# Mutating an antibody Fv against an actinomycete ester cyclase

Target, an ester cyclase from Actinomycetes: MSTQELRDFYLRYVELANKREFARMADFAHEEVVMNGTPVKMADMVAEFYKHVEAVPDLHWEIQDLVVEGDTIAARLVDTGTPVKEWNGLAPTGKSVSFTETAFYRVRDGKFKYMSYLMDTDSVRRQLAG

Starting Fv: VH: QVQLQESGPGLVKPSETLSLTCTVSGFSVSSGLNHWVRQAPGKGLEWLGVISSSGVTFYNTPFTSRLTISVDTSKNQFSLKLSSVTAADTAVYYCARIGPPRSSHWGQGTLVTVSS VL: EIVLTQSPDFQSVTPKEKVTITCRASQSVGSNLHWYQQKPDQSPKLLIKHASTLASGIPSRFSGSGSGTDFTLTINSLEAEDAATYYCQQHNSLPYTFGQGTKLEIK

Predicted starting complex, target first:
């Protein structure tokens, strides 16, 4: 895929997450991906998305920076939402949170094969505590 | 393409229950929090409450004893019931998606008059 | 509950003038504040999201600034169609709250 095709692919992936169209994840990911160094099935990846949006129903991913080189996509996002259930071990308080997520992806045969991400959950904990 | 549409009776008798339904299209009720807001004639906006697609609610304090918000994910709808209404509950009622940093979406609003 | 207090309540304005509307929160809302425009018999229309970001399709004469407790909506060159009621709304914490509104009328 060209650089522009990979950029468009990533934008569509973030749109899928924001629209909760997780049943269409097969358009973006192989049946097995390596996530943070560990093989996981796409079905388990989808289950984690459902868990996040159930706890934080208004969770929104917004791209801040997007870099594509070769088959690698690197993104910095700001994620926002209002937890209504326990999320990452933290009880809801009615407060909205905003936090950074950074991620690297490698695409093989037009779909994600490798994914590595980090969410700033310490910032979330501080915002909910105080 | 995203639309919210309020429906329900426009006239309710005092002491009865006001009941409205919001039909959502273009988005799933699961993709955010689902809000109700009202505006009495000539007055400001008043937030009533919110529901998640899993049924978790938060009601504004004055309404906690009279307000019930419910959701039907299979129909992509959420609903409002306000019991024991008086003339003070006469207002335009809006369903809305309002919150952290996305486009806000409002229904067109429906006037509900509480009158004998 | 976070109380939002707008100023002024009313303002009669001349076209092409600069208009400033303020919103003060009773406690910090960070940047979690929207500005809406509402014309008679219409739903509120988002003008400014997240304190300072212009909403899609909104003319550049509108701008928002502030964070924490003090926020400003500015109309840099008023046009006749800007006659409306303006509301601030916080989305920092439930329950969400609105300011009491500011009505702008054309002289």
């Amino acid at each position: 895929m060209s650089t522009q095709e990979l950029r468009d692919f990533y934008l569509r992936y973030v749109e899928l997450a924001n629209k909760r169209e997780f049943a269409r994840m097969a358009d973006f990911a192989h049946e097995e991906v390596v996530m943070n160094g560990t093989p996981v099935k796409m079905a388990d990846m989808v289950a984690e998305f459902y868990k996040h949006v159930e706890a934080v129903p208004d969770l929104h991913w917004e791209i801040q920076d997007l870099v594509v080189e070769g088959d690698t996509i690197a993104a910095r996002l700001v994620d926002t939402g209002t937890p209504v259930k326990e999320w990452n071990g933290l009880a809801p308080t009615g407060k909205s949170v905003s936090f950074t997520e950074t991620a690297f992806y490698r695409v093989r045969d037009g779909k994600f094969k490798y994914m590595s991400y980090l969410m700033d959950t310490d910032s979330v904990r501080r915002q909910l505590a105080g | 393409q995203v639309q919210l549409q309020e429906s329900g009776p426009g006239l309710v008798k005092p002491s009865e229950t006001l009941s409205l339904t919001c039909t959502v299209s273009g988005f799933s009720v699961s993709s955010g929090l689902n809000h109700w807001v009202r505006q009495a004639p000539g007055k400001g906006l008043e937030w009533l409450g919110v529901i998640s697609s899993s049924g978790v609610t938060f009601y504004n304090t004055p309404f906690t004893s009279r307000l019930t918000i419910s959701v039907d994910t299979s129909k992509n709808q959420f609903s409002l019931k306000l019991s024991s209404v008086t003339a003070a509950d006469t207002a335009v009622y809006y369903c809305a998606r309002i919150g952290p940093p996305r486009s806000s979406h409002w229904g067109q609003g429906t006037l509900v008059t509480v009158s004998s | 509950e976070i109380v939002l207090t707008q100023s002024p309540d009313f303002q009669s304005v001349t076209p092409k003038e600069k208009v400033t509307i303020t919103c003060r929160a009773s406690q910090s809302v960070g940047s979690n504040l929207h500005w809406y425009q509402q014309k008679p018999d219409q739903s509120p229309k988002l003008l400014i999201k997240h304190a300072s970001t212009l909403a899609s399709g909104i003319p550049s004469r509108f701008s928002g600034s502030g964070s924490g407790t003090d926020f400003t909506l500015t109309i840099n060159s008023l046009e006749a169609e800007d006659a409306a009621t303006y509301y601030c709304q916080q989305h920092n914490s439930l329950p969400y709250t609105f300011g009491q509104g500011t009505k702008l009328e054309i002289k």

The prefixes H: and L: mark the binder's heavy and light chains, and unprefixed residues belong to the target. Numbering is sequential along each chain.

The site consists mostly of loops. The heavy chain meets Arg20, Pro57, Asp58, Val84, Lys85 and the strand residue Thr80, while CDR-L3 lies along Gly94 to Ser96.

Every structure and effect described here is computed by a predictive model rather than measured. Each variant is built on and compared with the reference, the best design so far.

## H:Asn34Asp, H:Ser52Ala and H:Arg102Lys

H:Asn34 in CDR-H1 has no stable target contact, H:Ser52 in CDR-H2 rests on Pro57, and H:Arg102 in CDR-H3 grazes Asn18 and His60. Following these mutations, predicted binding is essentially unaltered, and the reference stays.

H:Asp34 makes no lasting contact, and H:Ala52 still meets Pro57, suggesting that the serine hydroxyl is dispensable. H:Lys102 lies against His60 and forms a salt bridge with Glu62, without net benefit to the variant.

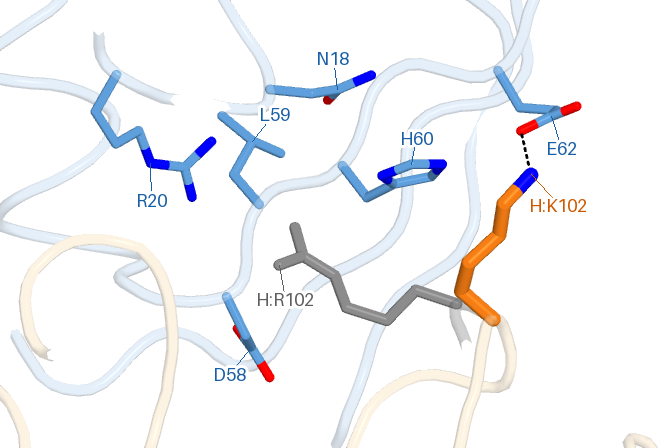
H:Arg102Lys near His60 and Glu62, with the old side chain gray, the new one orange and target residues blue. Dashes in these pictures mark polar contacts in a single prediction; the description keeps to bonds found in a majority of the models.

## H:Asn34Trp, H:Ser52Thr and L:Ser93Glu

H:Asn34 lacks a steady partner, H:Ser52 touches Pro57, and L:Ser93 in CDR-L3 touches Lys95. The predicted outcome is a large loss of binding, so the mutations are dropped.

The variant cannot be placed reliably on the target, leaving no contacts to show which mutation is responsible.

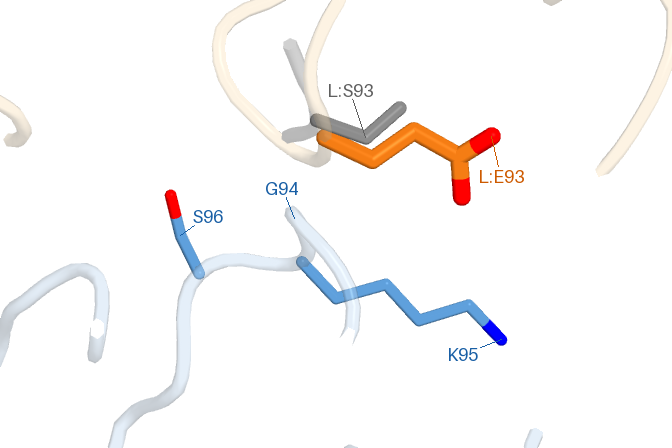
L:Ser93Glu beside Gly94, Lys95 and Ser96.

## H:Arg102His

H:Arg102 only brushes Asn18 and His60. In terms of predicted binding, histidine here is a long step backward from the reference and is discarded.

No dependable pose emerges. Since lysine is tolerated in the first variant, the position may need a long, flexible, positive side chain, whereas histidine is shorter and mostly neutral.

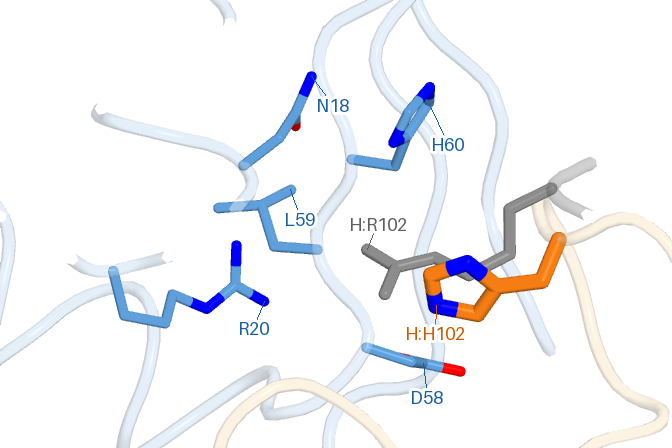
H:Arg102His near Asn18, Asp58 and His60.

## H:Gly32Pro and L:Asn92Pro

H:Gly32 in CDR-H1 and L:Asn92 in CDR-L3 form backbone-to-backbone hydrogen bonds with Pro57 and Ser96, respectively. The computed verdict on the pair is a large loss, and the reference stands.

The binding geometry becomes uncertain. Proline lacks an amide hydrogen and restricts the backbone, so either mutation could disrupt these bonds.

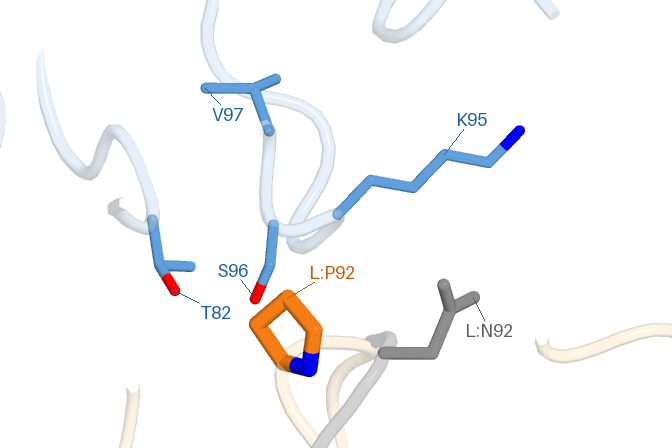
L:Asn92Pro near Lys95 and Ser96, with the variant superimposed on the reference pose.

## H:Pro101Arg, L:Gly30Asn and L:Leu94Phe

H:Pro101 in CDR-H3 rests on Thr80, and L:Gly30 in CDR-L1 has no stable contact. L:Leu94 in CDR-L3 touches Gly94 and pairs with its backbone. These mutations are expected to raise affinity, and the variant becomes the reference.

L:Phe94 keeps both Gly94 interactions and also reaches Thr82, while H:Arg101 and L:Asn30 find no steady partner. The broader aromatic ring may cover the target loops better, although its contribution is not isolated.

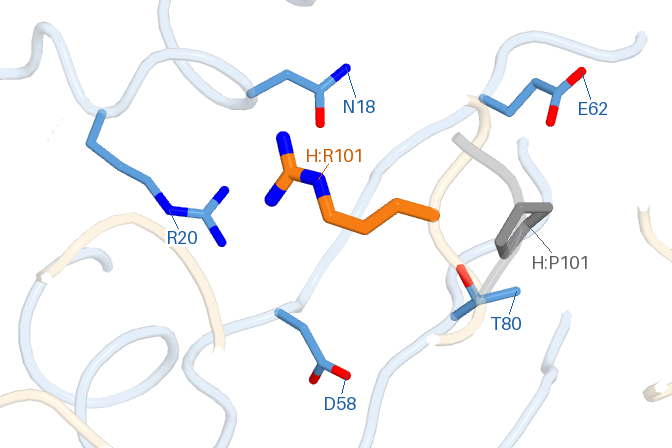
H:Pro101Arg with Asp58, Glu62 and Thr80.

## H:Gly32Val, H:Leu33Asp and L:Phe94Arg

H:Gly32 bonds to Pro57, its neighbor H:Leu33 lies against Pro57, Asp58 and Val84, and L:Phe94 covers Thr82 and Gly94. In the modelled complex, this variant binds far less favorably than the reference and is set aside.

Its placement is unreliable. Plausible causes include crowding by H:Val32, repulsion between H:Asp33 and Asp58, and the loss of nonpolar packing on both chains.

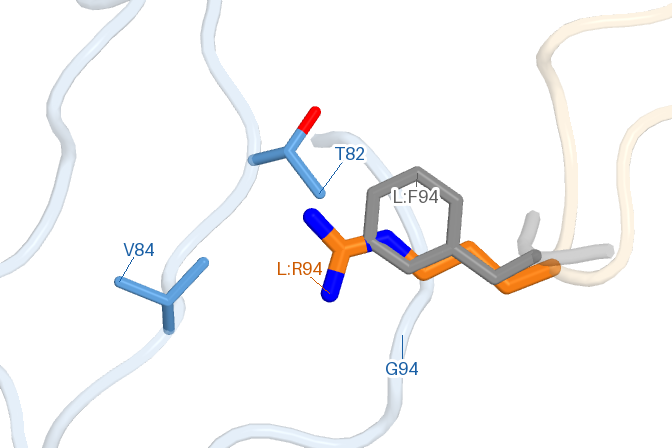
L:Phe94Arg near Thr82, Val84 and Gly94, with the variant overlaid on the reference pose.

## H:Pro100Ala and L:His91Ser

H:Pro100 in CDR-H3 sits against Asp58, and the backbone of L:His91 in CDR-L3 hydrogen-bonds to Ser96. Following these mutations, predicted binding is enhanced, and both are carried forward.

L:Ser91 preserves the bond, while H:Ala100 has no persistent contact. H:Arg101 now meets His60, and H:Leu33 leaves Val84. Smaller residues may let the loops settle differently, but the contacts do not clearly explain the gain.

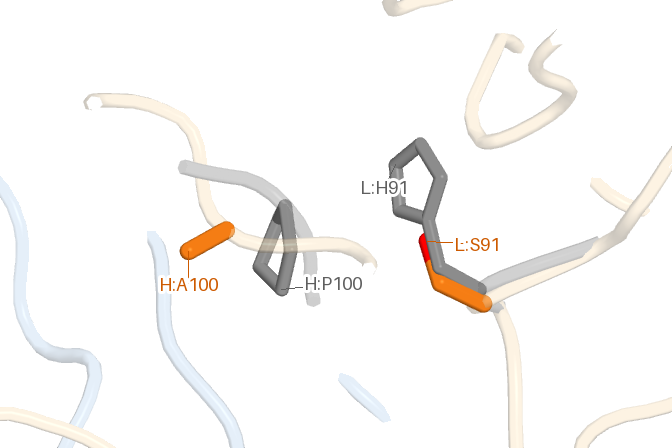
H:Pro100Ala and L:His91Ser, with the previous binder superimposed on the new pose.

## H:Val56Leu

H:Val56 in CDR-H2 nestles against Val84 and Lys85. The outcome of lengthening it to leucine is a large predicted loss of binding, so valine stays.

Leucine touches the same residues, but the pose shifts. The heavy chain gains contacts with Arg20, Pro57 and Thr82, while CDR-L3 loses its hydrogen bonds to Ser96 and its packing against Lys95. The longer side chain may fit only by displacing the Fv.

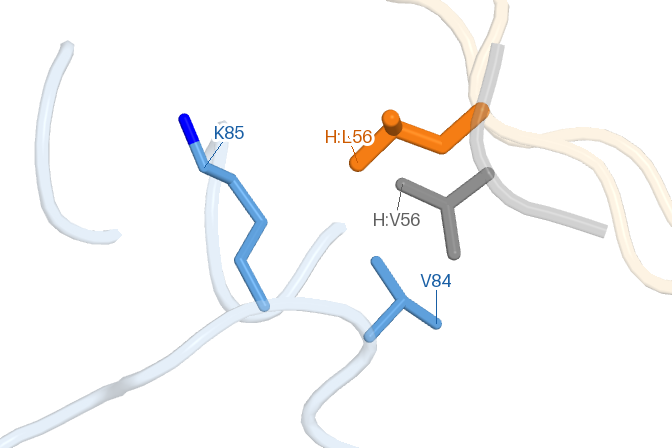
H:Val56Leu against Val84 and Lys85.

## H:Asn34Trp

H:Asn34 still has no stable contact with the target. In terms of predicted binding, tryptophan alone is an improvement, and this variant becomes the reference.

H:Trp34 has no steady target contact either. However, H:Ser31 gains contact with Arg20, H:Leu33 with Thr82 and H:Ser52 with Pro57, while CDR-L3 gives up its Ser96 bonds and the packing of L:Ser93 against Lys95. The ring probably acts indirectly, perhaps by bracing the binder's loops. The same contact changes accompany H:Val56Leu, so they cannot by themselves explain the gain.

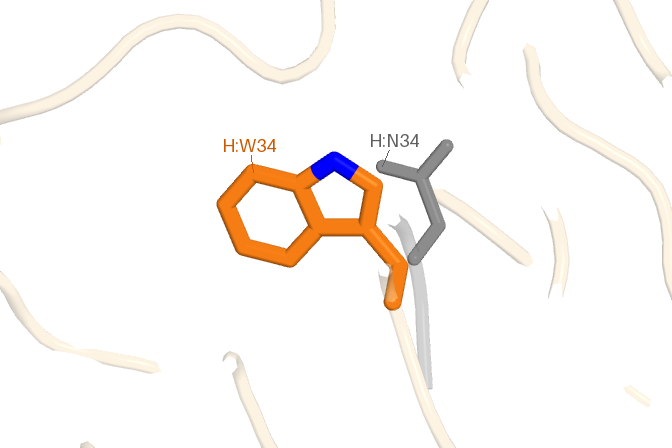
H:Asn34Trp, with no target residue near enough to be shown.

## L:Ser93Glu

L:Ser93 now only skims Thr93 and Gly94. Glutamate here is expected to lower affinity and is not kept.

L:Glu93 remains just as peripheral, but CDR-H3 contacts change. H:Ala100 leaves Thr80, H:Arg101 trades His60 for Thr80 and Ser98, and H:Arg102 meets His60. The added charge may disturb this arginine-bearing loop, and it may also contribute to the loss in the earlier variant containing L:Glu93.

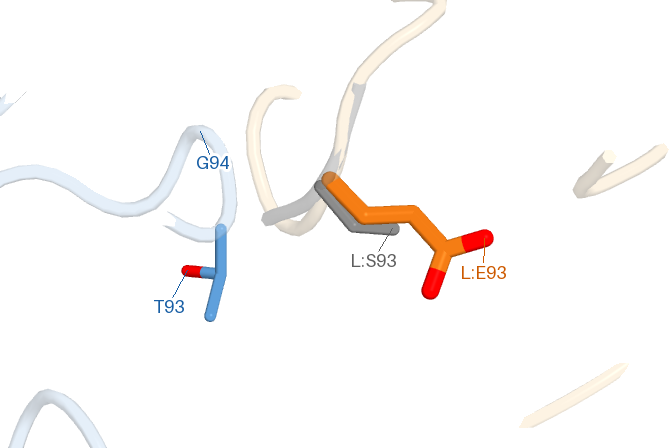
L:Ser93Glu beside Thr93 and Gly94.

## H:Ala100Pro

In this reference, H:Ala100 touches Thr80 and Gly81, and its backbone hydrogen-bonds to Asp58. The computed verdict on restoring proline is neutral, so alanine remains.

H:Pro100 rests on Ser96 instead, and L:Asn30 gains a hydrogen bond to the Gly130 backbone, which may compensate. This hints that L:His91Ser matters more in the earlier pair, although the background has since changed.

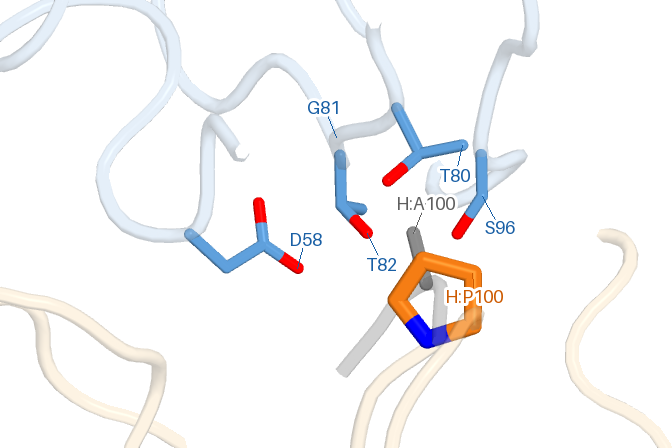
H:Ala100Pro among Asp58, Thr80, Gly81 and Ser96.

## H:Ser31Asp, H:Gly32Asn and H:Ser52Ile

H:Ser31 in CDR-H1 touches Arg20, while H:Gly32 and H:Ser52 both engage Pro57. The modelled variant binds much less favorably than the reference and is dropped.

No trustworthy pose is found. Although aspartate could in principle pair with Arg20, larger side chains around Pro57 may prevent a close approach.

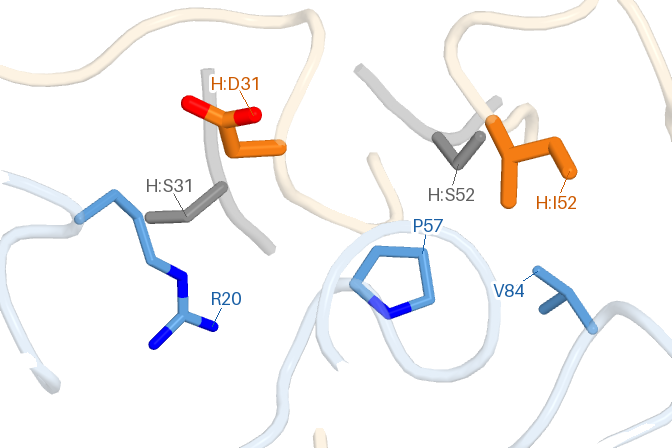
H:Ser31Asp and H:Ser52Ile with Arg20, Pro57 and Val84.

## H:Ser31Thr, H:Ser54Glu and L:Tyr96Ala

H:Ser31 meets Arg20, and H:Ser54 in CDR-H2 grazes Glu54 and Lys85. L:Tyr96 in CDR-L3 lies on Gly94 and hydrogen-bonds to its backbone. Following these mutations, predicted binding is sharply reduced, and the reference is retained.

H:Thr31 still touches Arg20, but H:Glu54 presses against the like-charged target Glu54, and L:Ala96 loses hold of Gly94. Elsewhere, H:Val56 leaves Lys85, L:Phe94 exchanges its backbone bond with Thr93 for contact with Thr82, and L:Ser91 regains Ser96. Charge repulsion and the missing tyrosine are both plausible causes.

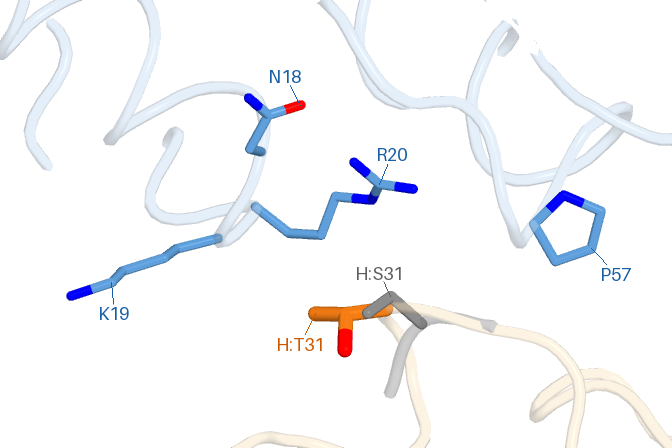
H:Ser31Thr near Arg20 and Pro57.

## H:Ala100Leu, H:Arg101Val and L:Phe94Leu

H:Ala100 engages Asp58, Thr80 and Gly81, H:Arg101 lies against His60, and L:Phe94 meets Thr93 and Gly94. The predicted outcome is a large loss of binding, and the variant is discarded.

The pose is too uncertain to interpret. H:Leu100 may be too bulky, and the other mutations remove residues introduced in an earlier gain.

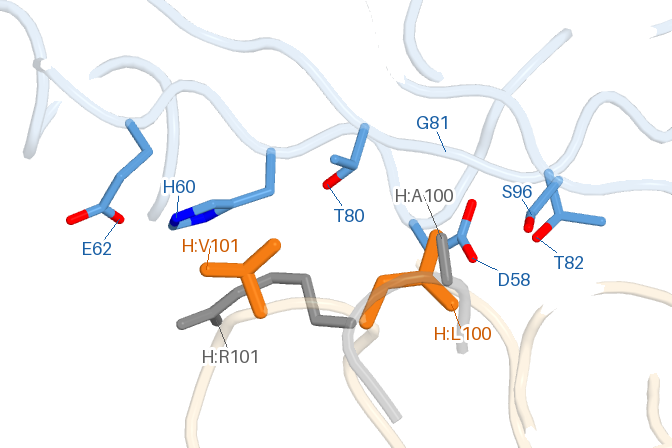
H:Ala100Leu and H:Arg101Val near Asp58, His60 and Thr80.

## The final design and what the target wants

The best design is the variant made by the single H:Asn34Trp mutation, which inherits H:Pro100Ala, H:Pro101Arg, L:Gly30Asn, L:His91Ser and L:Leu94Phe. Its interface is modelled with confidence, and it is predicted to bind far better than the starting Fv.

Final Fv: VH: QVQLQESGPGLVKPSETLSLTCTVSGFSVSSGLWHWVRQAPGKGLEWLGVISSSGVTFYNTPFTSRLTISVDTSKNQFSLKLSSVTAADTAVYYCARIGARRSSHWGQGTLVTVSS VL: EIVLTQSPDFQSVTPKEKVTITCRASQSVNSNLHWYQQKPDQSPKLLIKHASTLASGIPSRFSGSGSGTDFTLTINSLEAEDAATYYCQQSNSFPYTFGQGTKLEIK

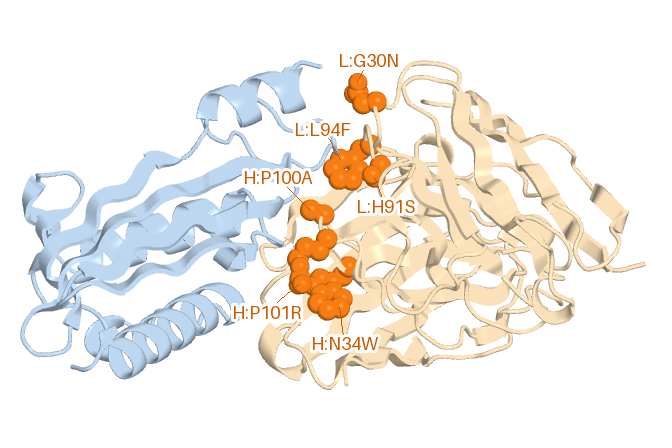
The final complex, with the target pale blue, the binder pale orange and the mutated side chains as orange spheres.

The predictions favor small residues around Arg20 and Pro57, namely H:Ser31, H:Gly32 and serine or alanine at H:52. Nonpolar packing comes from H:Leu33 against Pro57, Asp58 and Thr82, and from H:Val56 and H:Phe58 against Val84, with H:Trp34 apparently helping indirectly. CDR-H3 does best with alanine or proline at H:100, arginine at H:101 beside His60, and arginine or lysine at H:102.

In CDR-L3, the favored design grips the target backbone. L:Asn92 bonds to Lys95, L:Phe94 to Thr93 and L:Tyr96 to Gly94, and both aromatic residues cover that glycine.

Single mutations argue against leucine at H:56, histidine at H:102 and glutamate at L:93. Combined mutations caution, less specifically, against replacing H:Gly32, putting proline at L:92, adding bulk at H:52 or H:100, placing acids at H:33 or H:54, and removing the CDR-L3 aromatics at L:94 and L:96.